Engineer: The target is the phosphocarrier protein HPr from Eubacteriales: MKEFTYQIREQNGIHARPAAQLVKEAQKFSSDLTVEKDGRSANLKKLFALMALNVRCGDKVVLSVSGPDEQNAMQSLKTFFQEYL

The starting nanobody is: QVQLQESGGGLVQPGGSLRLSCAASGSTSSIYGMGWYRQAPGKQREQVATIRPDRPPAYADSVKGRFTISRDNAKNTVYLQMNSLKPEDTAVYYCNARVENGIDIYNNSWGQGTQVTVSS

Where does it sit?

Analyst: Along HPr's strands and neighbouring loops. Numbering each chain sequentially, the binder's CDR3 hydrogen-bonds backbone to backbone with target Gly39, Ser41 and Asn43, and reaches Ala49 in a helix. CDR2 and the framework cover target Met1, Lys2, Glu3 and Asp32. All structures and binding effects here are predicted, not measured.

Engineer: What does Ile103→Asp in CDR3 do?

Analyst: It is predicted to be harmless, with no gain either. Both side chains only graze target Ala49, which may explain the tolerance for charge. The starting sequence remains the working design.

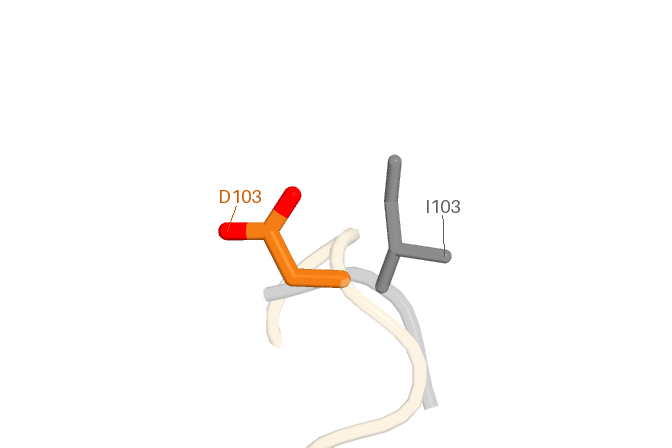
Ile103→Asp, with the old side chain gray and the new orange; target residues, blue in close-ups, are too distant to appear here. These views use one predicted model apiece and draw its polar contacts as dashes; the text goes by what most predictions agree on, which may be fewer bonds.

Engineer: And Asn108→Leu, further along CDR3?

Analyst: That is predicted to improve binding. Asparagine hydrogen-bonds to target Glu36 and rests against Gly39. Leucine gives up that bond but lies across Glu36, Gly39 and Arg40, keeping the backbone bond to Gly39. Covering the carbon-rich parts of these residues seems worth more than the polar contact. Leu108 joins the working design.

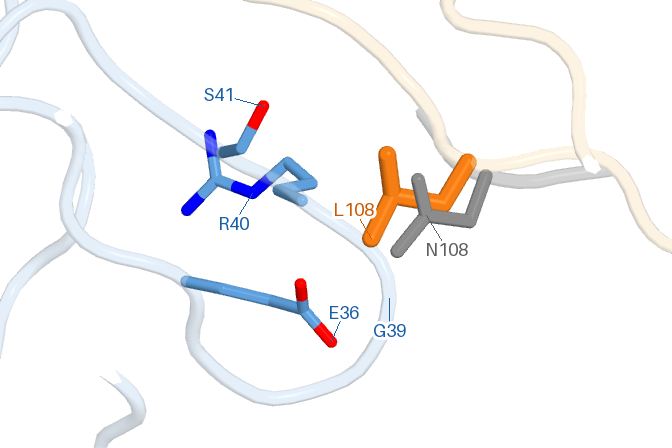
Asn108→Leu beside target Glu36, Gly39, Arg40 and Ser41.

Engineer: What about Gly102→Ala in the same loop?

Analyst: It is expected to reduce affinity, so glycine stays. Neither residue makes lasting contact with HPr, and new packing between binder Thr50 and target Met1 doesn't explain the loss. The loop may need a backbone shape that glycine adopts more easily.

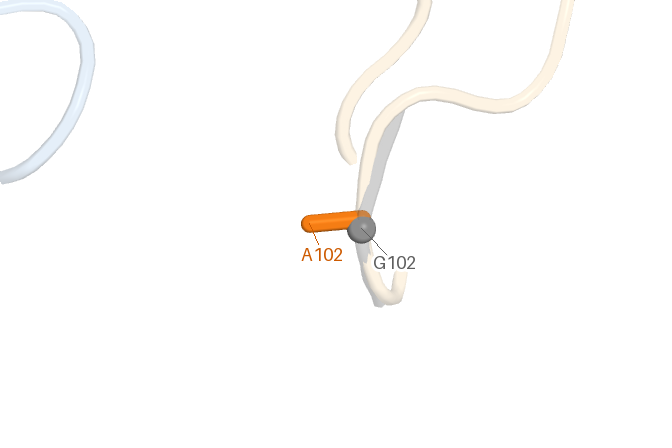
Gly102→Ala, with no target residue near enough to draw.

Engineer: How does Arg55→Tyr/Tyr106→Thr fare?

Analyst: The pair is predicted to be very harmful and is dropped. In the working design, CDR2's Arg55 forms a salt bridge with target Asp32, and CDR3's Tyr106 pairs its backbone with Ser41. Tyrosine cannot supply arginine's charge, but the variant has no reliable placement on HPr, and either replacement could be responsible.

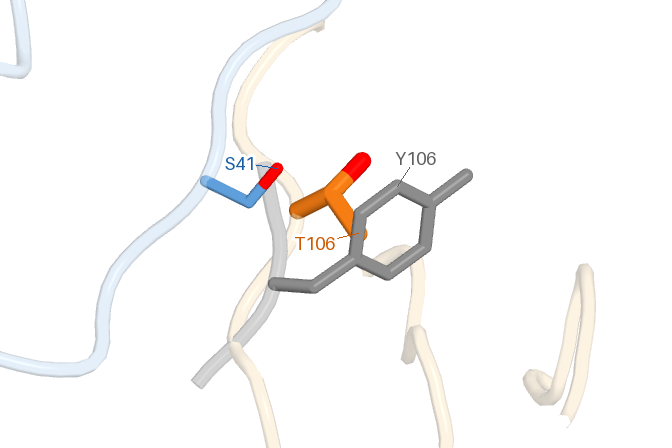
Tyr106→Thr beside target Ser41.

Engineer: What happens with Asn107→Leu in CDR3?

Analyst: Predicted binding is essentially unchanged. Either residue only brushes target Gly39 and Arg40, while binder Asp104 loses a hydrogen bond to target Asn43. The working design keeps Asn107.

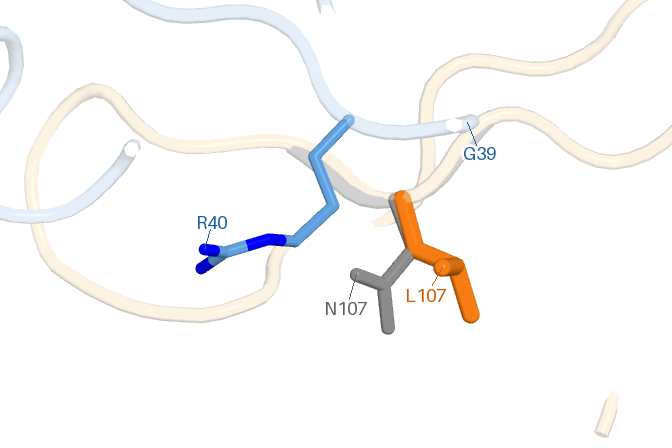
Asn107→Leu near target Gly39 and Arg40.

Engineer: And Asn101→Ile/Ile105→Leu, both in CDR3?

Analyst: Together they are expected to enhance affinity, and both are carried forward. Ile101 packs against target Arg40, which asparagine hardly reached. Leu105 trades isoleucine's contact with Ala49 for Ala42 and Leu53, a greasy patch between strand and helix. Framework Gln44 also gains a hydrogen bond to target Thr5. Better nonpolar fit is plausible, though the credit can't be divided.

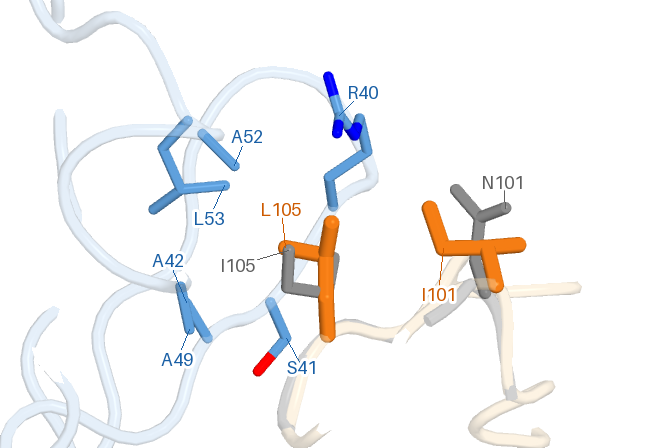
Asn101→Ile/Ile105→Leu with target residues including Arg40, Ala42, Ala49 and Leu53.

Engineer: Over in CDR2, what does Ala58→Glu do?

Analyst: It is predicted to impair binding. Alanine sits against target Met1. Glutamate instead packs against and hydrogen-bonds to Ser66, bringing its negative charge near Asp32. Repulsion and lost packing may outweigh those contacts and a new salt bridge from binder Arg45 to target Glu36. Ala58 stays.

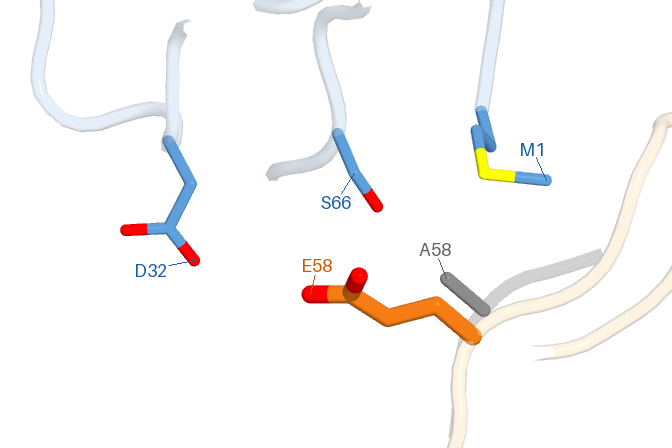
Ala58→Glu among target Met1, Asp32 and Ser66.

Engineer: What about Asn107→Leu again, now alongside Ile101 and Leu105?

Analyst: Here it is predicted to be helpful, and it enters the working design. The position still only skims target Gly39 and Arg40, so its contacts don't account for the gain. A replacement's effect can evidently depend on the surrounding sequence.

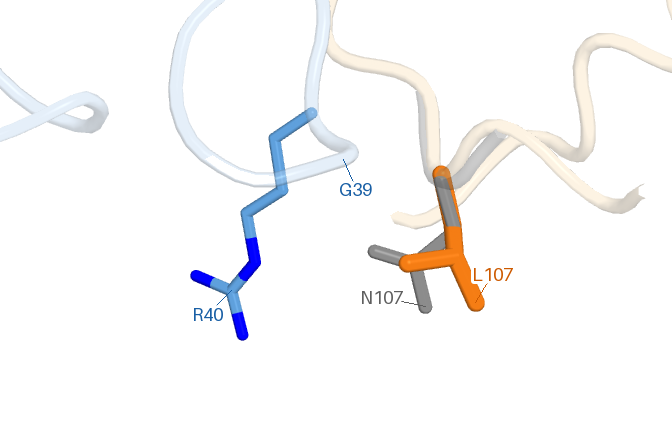
Asn107→Leu next to target Gly39 and Arg40.

Engineer: How about Arg98→His/Asp104→Thr in CDR3?

Analyst: Expected affinity falls sharply, and neither is kept. Arg98 by now makes only glancing contact with target Glu36 and Ser41, whereas Asp104 hydrogen-bonds to Asn43 and packs against Asn43 and Lys46. Disturbing Asp104 is a plausible cause, but with both changed and no dependable pose, that remains a guess.

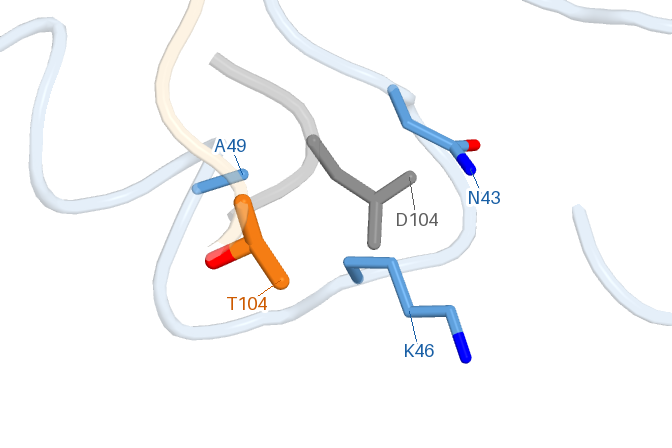
Asp104→Thr laid onto the earlier design's pose, with target Asn43, Lys46 and Ala49.

Engineer: What if Leu108→Asn restores the original residue?

Analyst: The reversal is predicted to be harmful, so leucine stays. Asparagine recovers the hydrogen bond to target Glu36, but leucine's coverage of Glu36, Gly39 and Ser41 shrinks to Gly39 alone. Binder Gln44 also leaves target Thr5, and binder Tyr106 stops packing against Ser41. Coverage again appears to matter more.

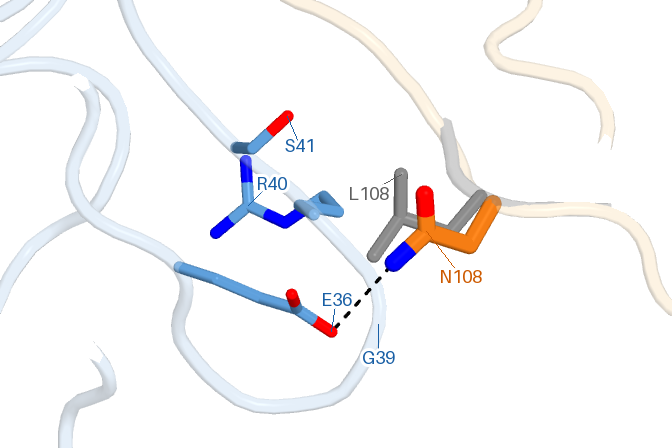
Leu108→Asn beside target Glu36, Gly39, Arg40 and Ser41.

Engineer: And Leu108→Thr?

Analyst: It is predicted to impair binding severely and is set aside. Threonine also hydrogen-bonds to target Glu36 and keeps the backbone bond to Gly39, but leucine's packing disappears, perhaps because threonine is too short. Binder Gln44 loses target Thr5, and binder Lys64 its salt bridge with target Glu70.

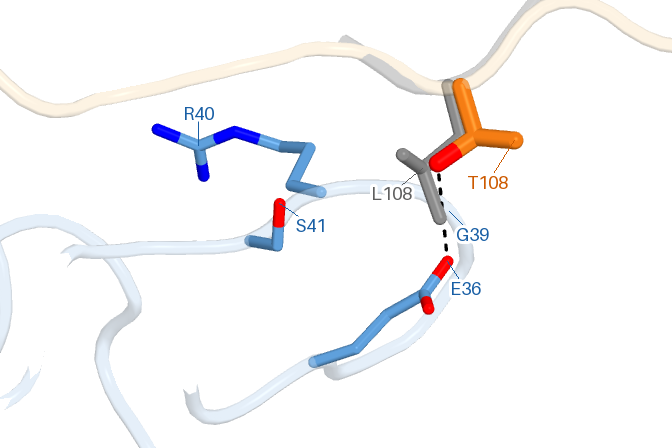
Leu108→Thr with target Glu36, Gly39, Arg40 and Ser41.

Engineer: What does Ile101→Leu/Leu108→Arg give?

Analyst: A large drop in expected affinity, leaving the working design unchanged. Arg108 forms a salt bridge with target Glu36 but loses leucine's packing, and Leu101 slips away from target Arg40. The Gln44 contacts with Thr5 and Tyr106's packing on Ser41 go too. Reduced packing could explain it, though the two replacements can't be separated.

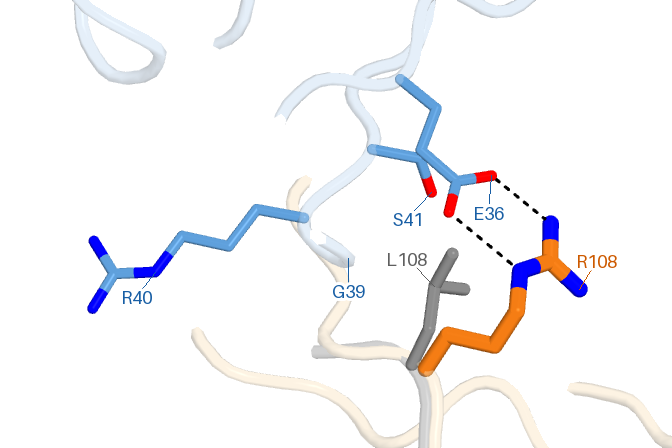
Leu108→Arg near target Glu36, Gly39, Arg40 and Ser41.

Engineer: And Ile103→Asp/Leu108→His?

Analyst: This pair is predicted to improve binding and becomes part of the working design. His108 leaves target Glu36, lies against Gly39, Arg40 and Ser41, and hydrogen-bonds to Ser41, though binder Tyr106 loses its packing there. Histidine's ring can offer both coverage and a polar bond. Asp103 still only grazes Ala49 and was neutral earlier, which suggests His108 matters more without isolating it in this background.

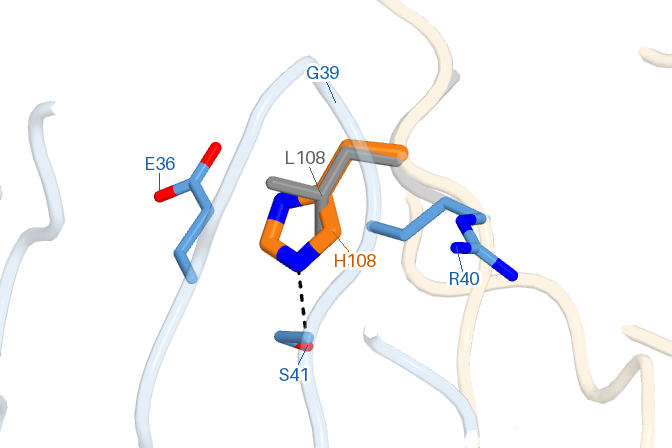
Leu108→His beside target Glu36, Gly39, Arg40 and Ser41.

Engineer: Back in CDR2, what about Ala58→Asn?

Analyst: It is expected to reduce affinity greatly, so alanine remains. Asparagine keeps contact with target Met1 and adds packing and a hydrogen bond at Ser66. However, binder Gln47 stops packing against target Glu3, and binder Arg52 against target Asp32. As glutamate also fares poorly, a larger polar residue here may unsettle the surrounding fit.

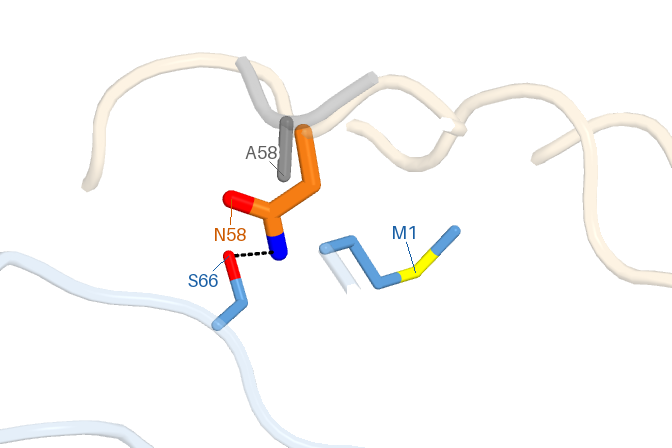
Ala58→Asn with target Met1 and Ser66.

Engineer: What happens with Asp103→Ile/Leu105→Ile?

Analyst: Restoring both isoleucines is predicted to be harmful, and the variant is dropped. Position 103 stays marginal, while Ile105 returns to target Ala49, abandoning Ala42 and Leu53. Binder Gln44 also loses its hydrogen bond to target Thr5. This fits a preference for leucine's shape at 105, although two positions change.

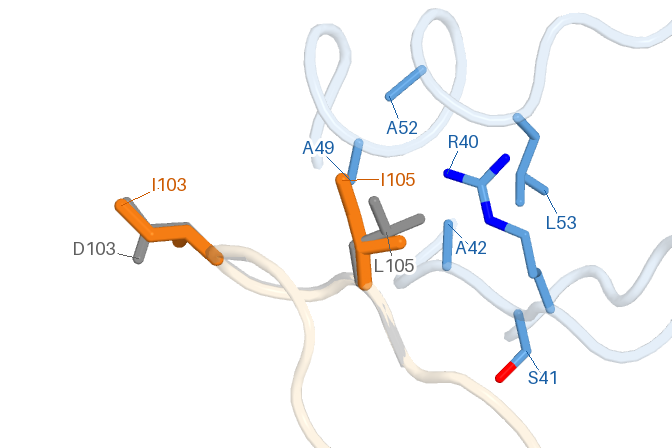
Asp103→Ile/Leu105→Ile with target residues including Ala42, Ala49 and Leu53.

Engineer: And Asp104→Ile alone?

Analyst: That is predicted to impair binding heavily, so Asp104 stays. Isoleucine loses the hydrogen bonds to target Asn43, including the backbone one, and the packing against Asn43 and Lys46, merely brushing Ala49 and Ala52. Added packing by binder Leu105 on Ala49 and His108 on Glu36 doesn't compensate. Aspartate appears to anchor the loop beside these polar target residues.

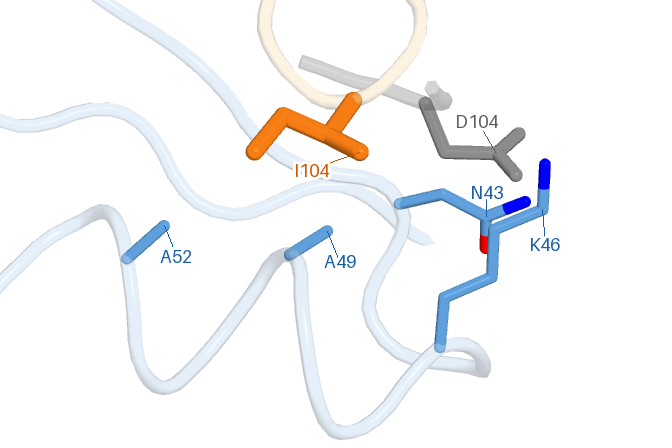
Asp104→Ile among target Asn43, Lys46, Ala49 and Ala52.

Engineer: How does Asp103→Asn/Leu105→Glu do?

Analyst: It is predicted to be strongly harmful and isn't adopted. No trustworthy pose emerges, so the new contacts are unknown. Asp103 hardly meets HPr, whereas Leu105 packs against target Ala42 and Leu53. Putting a charge on that nonpolar patch is the likelier problem, though it isn't isolated.

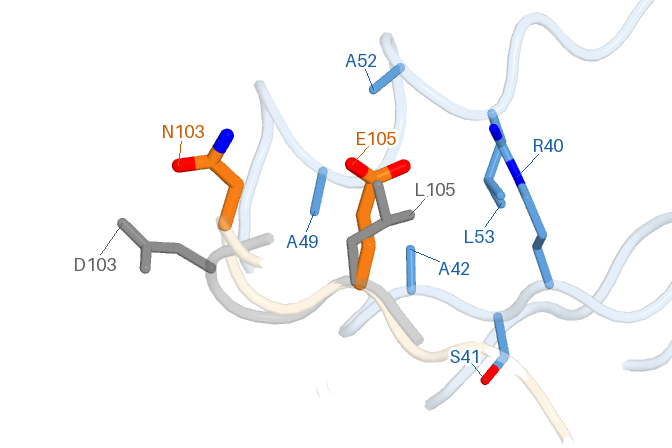
Asp103→Asn/Leu105→Glu with target residues including Ala42, Ala49 and Leu53.

Engineer: Which design is best overall?

Analyst: The one carrying Asn101→Ile/Ile103→Asp/Ile105→Leu/Asn107→Leu/Asn108→His. It is predicted to bind far better than the start, with a confidently modelled interface: QVQLQESGGGLVQPGGSLRLSCAASGSTSSIYGMGWYRQAPGKQREQVATIRPDRPPAYADSVKGRFTISRDNAKNTVYLQMNSLKPEDTAVYYCNARVEIGDDLYLHSWGQGTQVTVSS

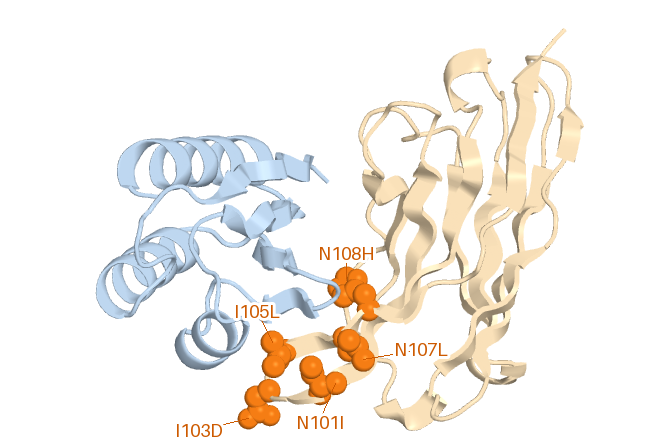
The final complex, with HPr pale blue, the nanobody pale orange and side chains that differ from the start as orange spheres.

Engineer: So what does HPr want from a binder?

Analyst: The predictions favor a CDR3 whose residues 104, 106 and 108 pair their backbones with target Asn43, Ser41 and Gly39. They favor aspartate at 104, leucine at 105 against target Ala42 and Leu53, and a side chain at 108 that covers the surface around Gly39, as leucine and histidine do. Gly102 is worth keeping, and 103 accepts aspartate or isoleucine. Ile101 and Leu107 come along with predicted gains, but their roles are less clear.

Outside CDR3, the modelled interface rests on positive Arg52 and Arg55 at target Asp32, small Ala58 and the Tyr59 backbone at Met1, Asp61 at Lys2, and Gln44 and Gln47 at Thr5 and Glu3. The predictions argue against larger polar residues at 58, isoleucine at 104, probably charge at 105, and trading packing at 108 for a polar contact with target Glu36.